# Interface edits in a minibinder designed against a DUF4065 domain protein

Target, a DUF4065 domain-containing protein from Eubacteriales: MSSVKTISELMLSFGSMSNKKIQKICYYAYSWYLTLYGEQLAPFQFEAWVHGPVSRELYHYYKSYGWSDIPQYHGLVMVDNEMAAFARKIWTLYGSYSADELEQMSHKEYPWQAARGTCRYYESSDTLLDDDDIIAYFSKNKDFFISA

Starting binder, 85 residues: HLPILRRLSDKQLLALAIVGIALEEAERNGEPTDEALAAAIWSGADIGETIEQVAARFRRLAERNGLSNAEMRRAVEAEMERRAQ

Predicted starting complex, target first:
């Protein structure tokens, strides 16, 4: 299992992105990895924030950038070839979406909606997304990942 | 009823509501939560504004209308609720 920081650096190796965008990219990486392999990619704990799923640990690594983009990571990322290929696939599927588009996608998906419960869309919540809800939702969409 | 709010976009209203929450948290606790601060920064970015610009607009609206920060936030939320119906 990779660290949260290692996965974030792996995704940043593909390009600069905003704080909001890296949260969503890592959320989809976590969700697909969990669904496809039955294992956690890293020890992410995603909370149902107003702007979609957010890992507090990931937020704290990059919060100093504020609304500015996090620069592309140019260092070494020590992962095996299978992890590198998986990360590239995630970037192929999601990397061209804006942060706002990814947020809107996550809002339409059951795992975030279930964790929000009865919250109004502008109300804060730190309720964790449930891994079982993630698996249930993404399992219905495996063809999207495999054939894209 | 604040007629000016009806002219704002959904994203502009959200930014105002979230900045209002952050201001109230700062008043109560000396600082906002990480969640409120991140939401404010990201909501401002969605409309091309810094948190300071959104906060300045929020304060001007509250002052112009004789409202506390909490009253102004509730007015923004009321307009958001009206649109959701």
């Amino acid at each position: 299992m990779s660290s949260v920081k290692t996965i974030s650096e792996l995704m940043l190796s593909f390009g600069s992105m905003s704080n909001k965008k890296i949260q969503k990219i890592c959320y989809y990486a976590y969700s697909w990895y969990l669904t496809l392999y039955g294992e956690q990619l890293a020890p992410f704990q995603f909370e149902a924030w107003v702007h979609g799923p957010v890992s507090r640990e990931l937020y704290h690594y990059y919060k100093s950038y504020g609304w500015s983009d996090i620069p592309q990571y140019h260092g070494l990322v020590m992962v095996d070839n299978e992890m590198a290929a998986f990360a590239r696939k995630i970037w192929t599927l999601y990397g061209s979406y804006s942060a706002d588009e990814l947020e809107q996608m996550s809002h339409k998906e059951y795992p975030w909606q279930a964790a929000r419960g009865t919250c109004r869309y502008y109300e804060s919540s730190d309720t964790l997304l449930d891994d079982d809800d993630i698996i249930a939702y993404f399992s219905k969409n495996k063809d999207f990942f495999i054939s894209a | 009823h604040l007629p000016i709010l009806r002219r704002l976009s959904d994203k502009q209203l959200l930014a105002l509501a979230i900045v209002g929450i952050a201001l109230e948290e700062a008043e109560r606790n000396g600082e906002p939560t990480d969640e409120a601060l991140a939401a404010a920064i990201w909501s401002g970015a969605d409309i091309g504004e810094t948190i300071e610009q959104v906060a300045a607009r929020f304060r001007r609206l509250a002052e112009r209308n004789g409202l506390s920060n909490a009253e102004m936030r509730r007015a923004v939320e009321a307009e958001m609720e009206r649109r959701a119906q």

The site on the target combined aromatic residues (Trp49, His51, Tyr59, Trp67, Tyr121, Tyr122) with basic ones (Lys20, Arg56, Lys63, Arg120) and the acidic Asp100 and Glu103. The starting binder met it mainly through helix 3, whose Trp42 lay against target Asn19, Lys20, Trp49, His51, Val54 and Tyr59. Binder helices 2 and 5 both reached target Tyr122.

All structures and outcomes described here were computed, and none was measured. Each mutant was made from the best design so far, called the incumbent, and compared with it.

## Asp34Ser and Glu49Asp

Asp34Ser with Glu49Asp gave a large predicted loss. Binder Asp34, in helix 3, had rested against target Tyr59, hydrogen-bonded to His60 and formed a salt bridge with Lys63, while binder Glu49, in a loop, only grazed target Trp67. The mutant could not be placed reliably on the target. Removing the charge at position 34 was a plausible cause, though neither edit was tested alone.

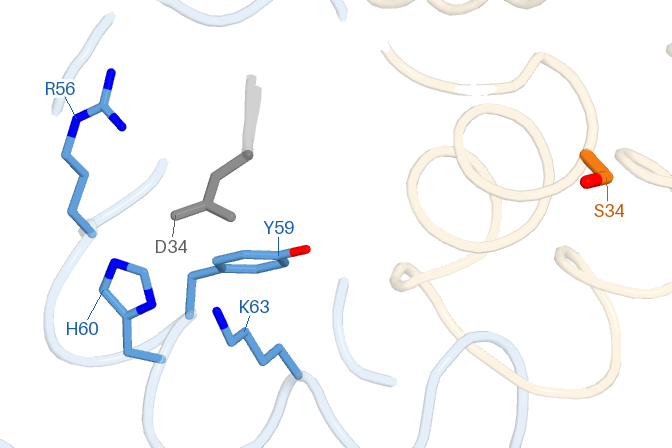
Asp34Ser near target Arg56, Tyr59, His60 and Lys63, with the mutant laid onto the earlier pose, the old side chain gray, the new one orange and target residues blue. Only one of the repeated predictions is pictured each time, with dashes for its possible hydrogen bonds; the text goes by what most predictions agree on, which may be fewer bonds.

## Leu14Met and Ala39Phe

Computed binding went down sharply with Leu14Met and Ala39Phe. Binder Leu14, in helix 2, had leaned on target Tyr122, and the backbone of binder Ala39, in helix 3, had hydrogen-bonded to target His51. No dependable binding mode emerged. A phenyl ring may have been too bulky so near His51, but the methionine could also have contributed.

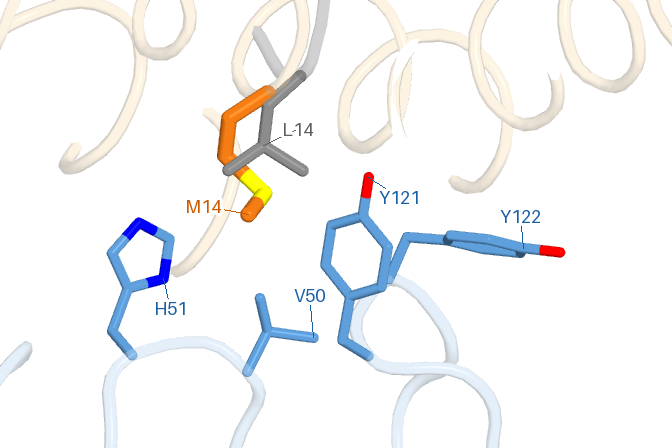
Leu14Met with target Val50, His51, Tyr121 and Tyr122.

## Ile18Leu and Thr50Met

The combination of Ile18Leu and Thr50Met was strongly disfavored by the calculation. Binder Ile18, in helix 2, had made marginal contact with target Val50 and His51, and the binder's loop residue Thr50 had sat against target Trp67. The mutant's position on the target was uncertain, and the old contacts did not reveal which edit was responsible.

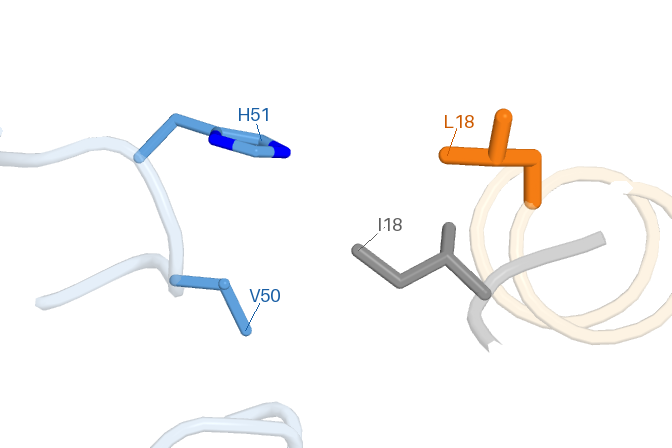
Ile18Leu beside target Val50 and His51.

## Ala38Gln and Glu49Lys

Ala38Gln with Glu49Lys was predicted to be highly deleterious. The methyl group of binder Ala38, in helix 3, had nestled against target Trp49 and Tyr59, where a longer, polar glutamine might not fit. The second edit reversed a charge at the fringe of target Trp67. The modelled complex was too uncertain to separate these effects.

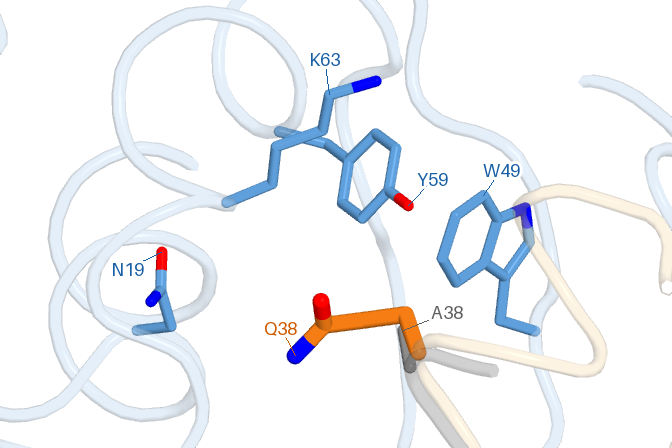
Ala38Gln with target Asn19, Trp49, Tyr59 and Lys63.

## Thr33Ser and Asp34Glu

Thr33Ser with Asp34Glu produced a predicted gain, and this mutant became the incumbent. Binder position 33, in a loop, made no persistent target contact with either side chain. Binder Glu34 kept the aspartate's bonds to target His60 and Lys63 and added a salt bridge with Arg56. The extra methylene probably helped the carboxylate reach both basic residues, although a contribution from Ser33 could not be excluded.

Elsewhere, binder Ile21 came to touch target Tyr122. Binder Glu35 lost its contact with target Ser124 and its hydrogen bond to the Ser125 backbone, and now lay near the like-charged Asp126.

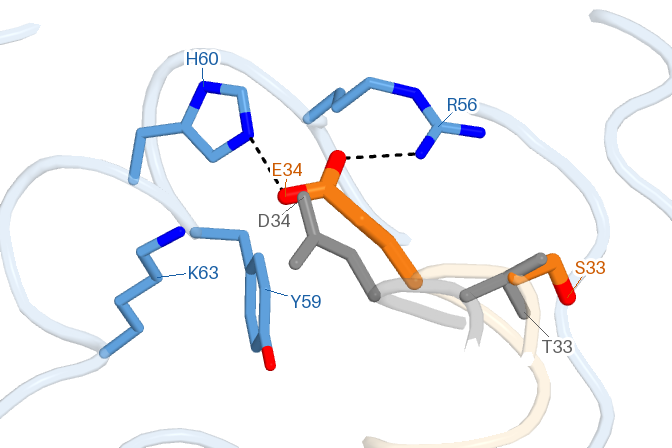
Asp34Glu and Thr33Ser with target Arg56, Tyr59, His60 and Lys63.

## Glu35Trp and Gly44Met

A large predicted loss followed Glu35Trp and Gly44Met, both in helix 3. In the incumbent, binder Glu35 lay against target Trp49 and formed a salt bridge with Arg56, while binder Gly44 just brushed target Trp67. The mutant had no well-defined placement. Either the missing charge or the added bulk at these positions could have been the cause.

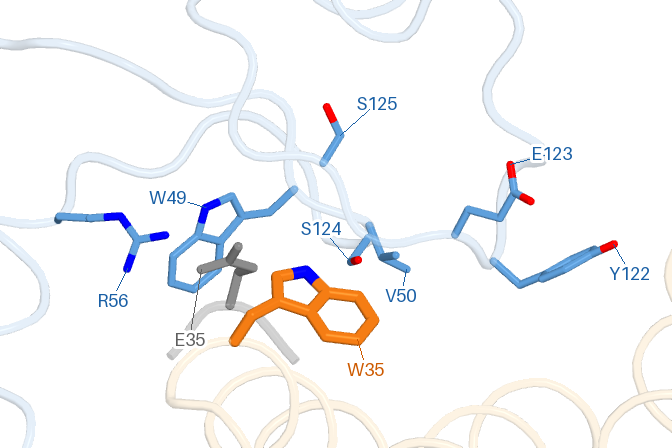
Glu35Trp with target Trp49, Val50, Arg56 and the stretch from Tyr122 to Ser125.

## Ala26Ile

Ala26Ile was predicted to be neutral and was not kept. Neither side chain at this position in binder helix 2 made lasting contact with the target, so the added hydrophobic surface apparently had nothing to offer the interface.

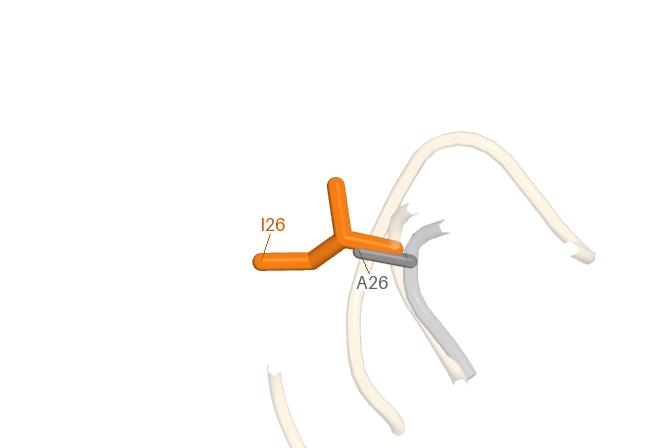
Ala26Ile, with no target residue close enough to be drawn.

## Ala36Arg

Ala36Arg left computed binding essentially unchanged, and the incumbent stayed. Binder Ala36, in helix 3, had scarcely reached target Ser124, whereas the arginine hydrogen-bonded to it. Binder Glu35 also regained contact with that serine, but binder Ile21 lost target Tyr122. These changes may have offset one another, and a hydrogen bond at the edge of an interface often adds little because water can supply the same.

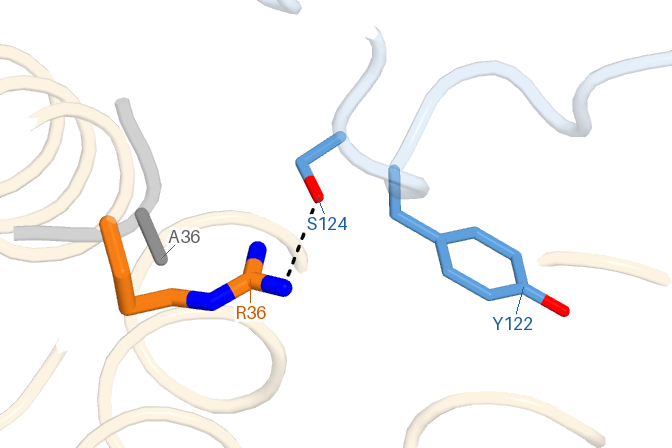
Ala36Arg near target Tyr122 and Ser124.

## Glu35Tyr

Glu35Tyr was disfavored by the calculation. The tyrosine kept the contact with target Trp49, reached Ser124 and Ser125, and hydrogen-bonded to the Val50 backbone. Binder Leu14 also gained contact with target Val50, while binder Ile21 lost target Tyr122. The salt bridge to target Arg56 was gone, however, which suggested that this charge pair was worth more than the wider aromatic contact, even with the acidic Asp126 nearby.

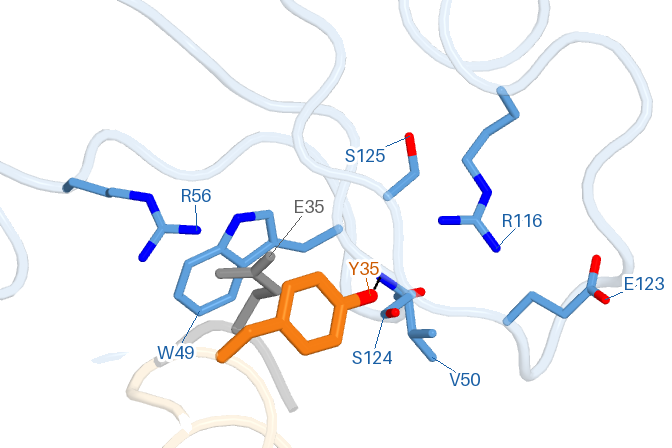
Glu35Tyr with target Trp49, Val50, Arg56, Arg116 and Glu123 to Ser125.

## Ala39Arg and Asp46Ser

With Ala39Arg and Asp46Ser, computed binding went down steeply. Binder Ala39 had sat against target Val50, its backbone bonded to His51. Binder Asp46, also in helix 3, had formed a salt bridge with target Lys20, close to the like-charged Asp100 and Glu103. No reliable complex was obtained. Crowding at position 39 and loss of the salt bridge were both plausible explanations.

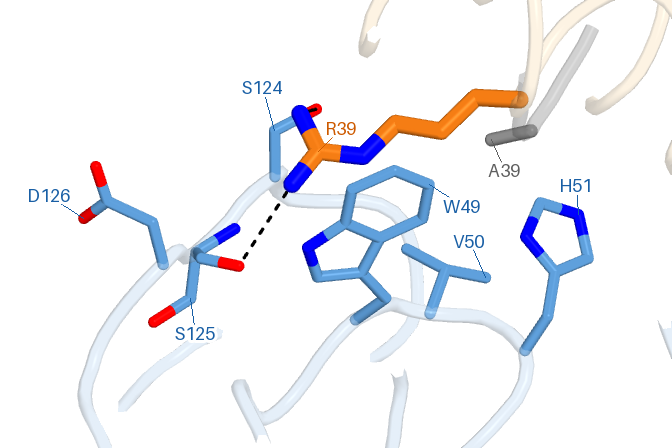
Ala39Arg with target Trp49, Val50, His51 and Ser124 to Asp126.

## Glu34Arg

Glu34Arg on its own caused a large predicted loss. Binder Glu34 had paired with target Arg56 and Lys63 and hydrogen-bonded to His60, whereas the mutant could not be positioned with any certainty. Arginine would bring a positive charge into this basic patch, so attraction probably gave way to repulsion. A need for an acid here also fitted the earlier serine and glutamate mutants.

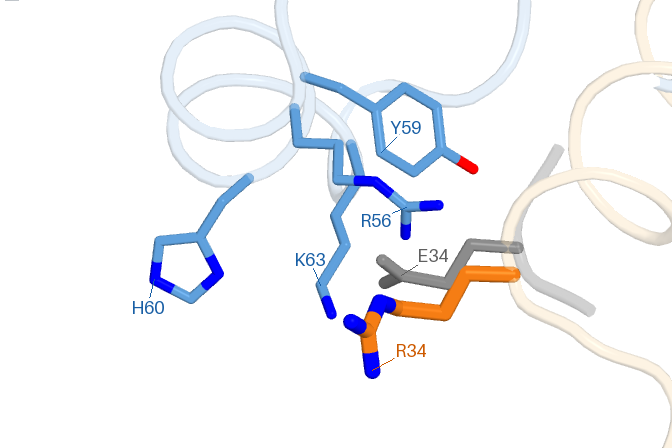
Glu34Arg with target Arg56, Tyr59, His60 and Lys63.

## Glu77Met

The calculation was indifferent to Glu77Met, which was not carried forward. Both glutamate and methionine at this position in binder helix 5 lay against target Tyr122. The contact therefore seemed to depend on the aliphatic part of the side chain more than on its charge.

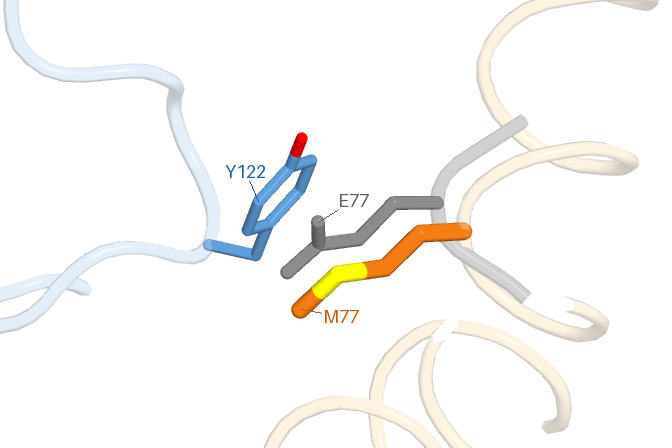
Glu77Met beside target Tyr122.

## Ile18Met

Ile18Met was predicted to be beneficial and joined Ser33 and Glu34 in a new incumbent. Binder Ile18 had only skimmed target Val50, His51 and Tyr122, but the methionine settled against Val50 and Tyr122. Its longer, unbranched side chain probably filled space that isoleucine could not reach. The predicted gain came despite lost contacts between binder Leu14 and target Tyr121, and between binder Ile21 and target Tyr122.

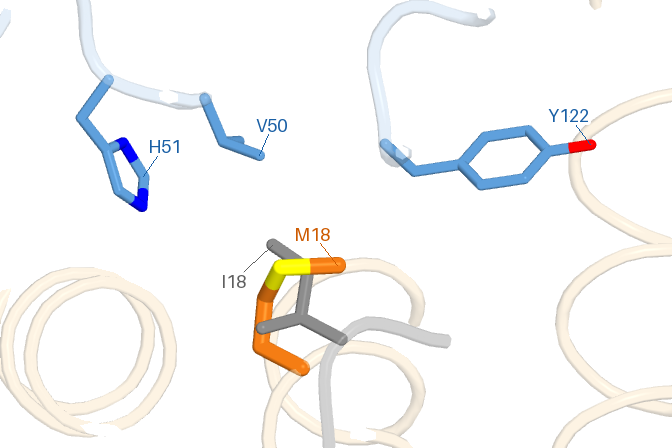
Ile18Met with target Val50, His51 and Tyr122.

## Glu35Ala and Ala39Ser

Computed binding went down with Glu35Ala and Ala39Ser. Binder Ala35 still touched target Trp49 but could not pair with Arg56, while binder Ser39 preserved the backbone hydrogen bond to target His51. Added contacts from binder Trp42 to target Trp49 and from binder Glu81 to target Arg120 did not compensate. As with Glu35Tyr, the missing salt bridge was a likely cause, though the serine's effect was not isolated.

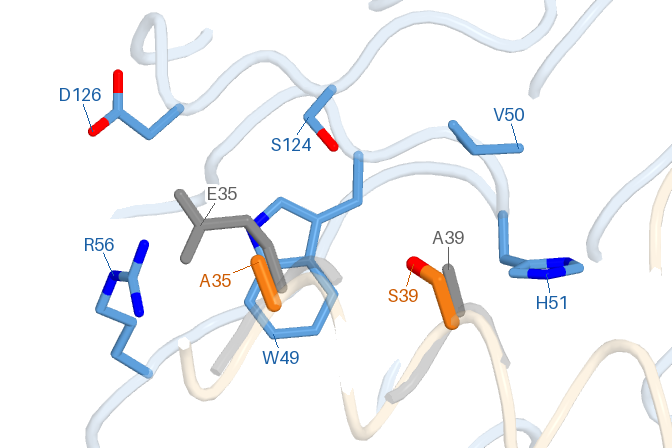
Glu35Ala and Ala39Ser with target Trp49, Val50, His51, Arg56, Ser124 and Asp126.

## Ser43Thr

Ser43Thr was strongly disfavored by the calculation. Binder Ser43, in helix 3, had hydrogen-bonded to target His51, whereas threonine merely pressed against it. The backbone hydrogen bond from binder Ala39 to the same histidine also disappeared. Although threonine retains a hydroxyl, its extra methyl group apparently disturbed the close geometry that these bonds required.

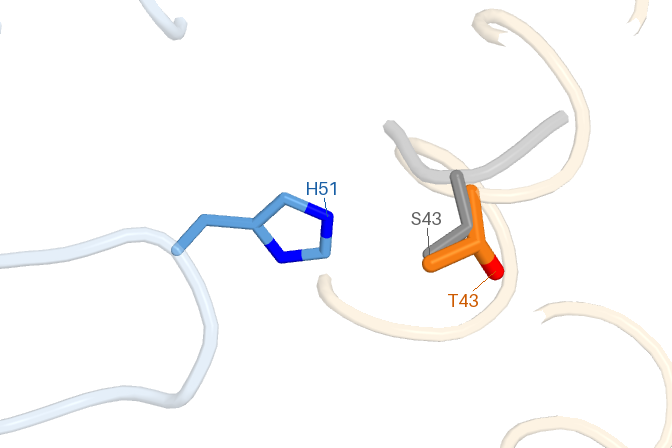
Ser43Thr beside target His51.

## Ile41Val and Asp46Ile

Ile41Val with Asp46Ile was predicted to be very deleterious. Binder Val41, in helix 3, still met target Trp67, as the isoleucine had. Binder Ile46 gave up the salt bridge with target Lys20 and placed a nonpolar group against Asp100, which in turn lost its salt bridge with binder Lys11. Disruption of these charge pairs seemed the likelier cause, but the smaller residue at position 41 may have shared in it.

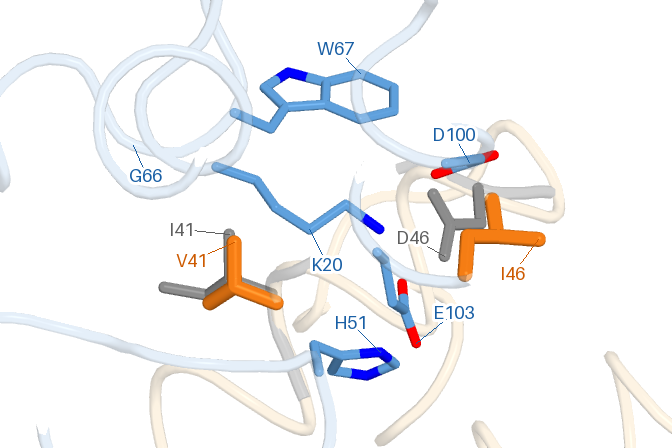
Asp46Ile and Ile41Val with target Lys20, His51, Gly66, Trp67, Asp100 and Glu103.

## Ala70Ser

Ala70Ser brought neither a predicted gain nor a loss, and was not retained. This position in binder helix 5 had no consistent target contact before or after the edit, which probably explained its tolerance of a hydroxyl.

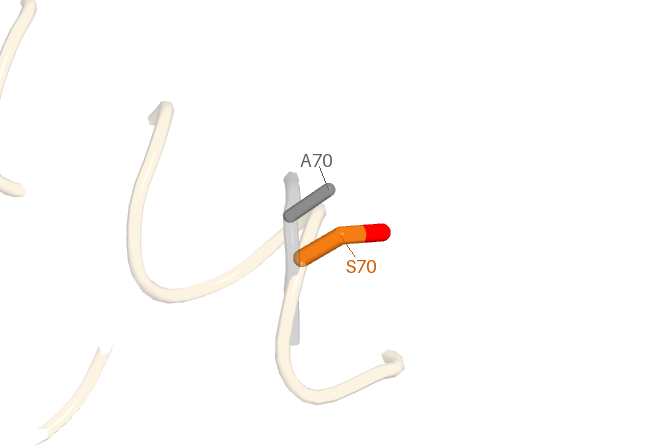
Ala70Ser, with no target residue near enough to be drawn.

## Lys11Phe

Lys11Phe resulted in a predicted loss, leaving the incumbent in place. Binder Lys11, in helix 2, had formed a salt bridge with target Asp100, which the phenylalanine hardly reached. An uncharged ring is a poor partner for a carboxylate, and it appeared to find nothing to replace the charge pair.

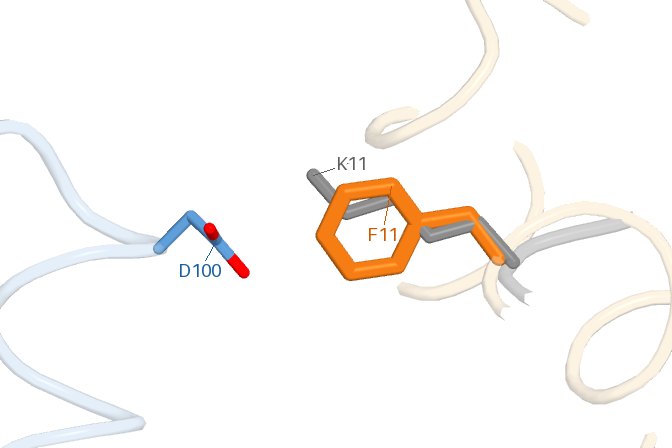
Lys11Phe near target Asp100.

## The final design

The best design carried Ile18Met, Thr33Ser and Asp34Glu. Its computed binding was far better than that of the starting binder, and its interface was modelled with confidence.

Final binder: HLPILRRLSDKQLLALAMVGIALEEAERNGEPSEEALAAAIWSGADIGETIEQVAARFRRLAERNGLSNAEMRRAVEAEMERRAQ

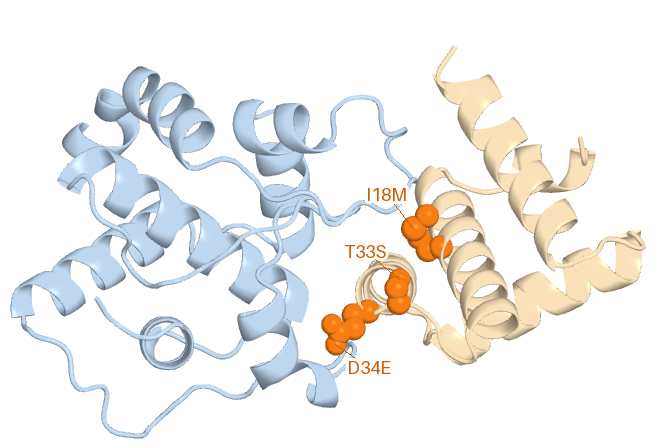
The whole final complex, with the target pale blue, the binder pale orange and the side chains that differ from the start shown as orange spheres.

## What the predictions favored at this site

The predictions favored complementary charges around the aromatic center of the site. These were glutamate at binder position 34 for target Arg56, His60 and Lys63, glutamate at 35 for target Arg56, and lysine at 11 for target Asp100. Aspartate at 46, paired with target Lys20, also appeared worth keeping, although it was changed only alongside other edits.

Near target His51, the calculation preferred serine to threonine at binder position 43. Small residues at binder positions 38 and 39 looked safest, again on the evidence of paired edits. Methionine was favored over isoleucine at 18, against target Val50 and Tyr122. Binder Trp42, Ala45, Met80 and Glu81 were never varied, so their importance could only be inferred from their contacts, as could much of the role of Leu14, Ile41 and Thr50. The single substitutions tried at binder positions 26, 36, 70 and 77 made little difference.

The changes to avoid, according to the predictions, were a positive charge facing the target's Arg56 and Lys63, hydrophobic replacements for salt-bridging residues, and added bulk beside the hydrogen bonds to target His51.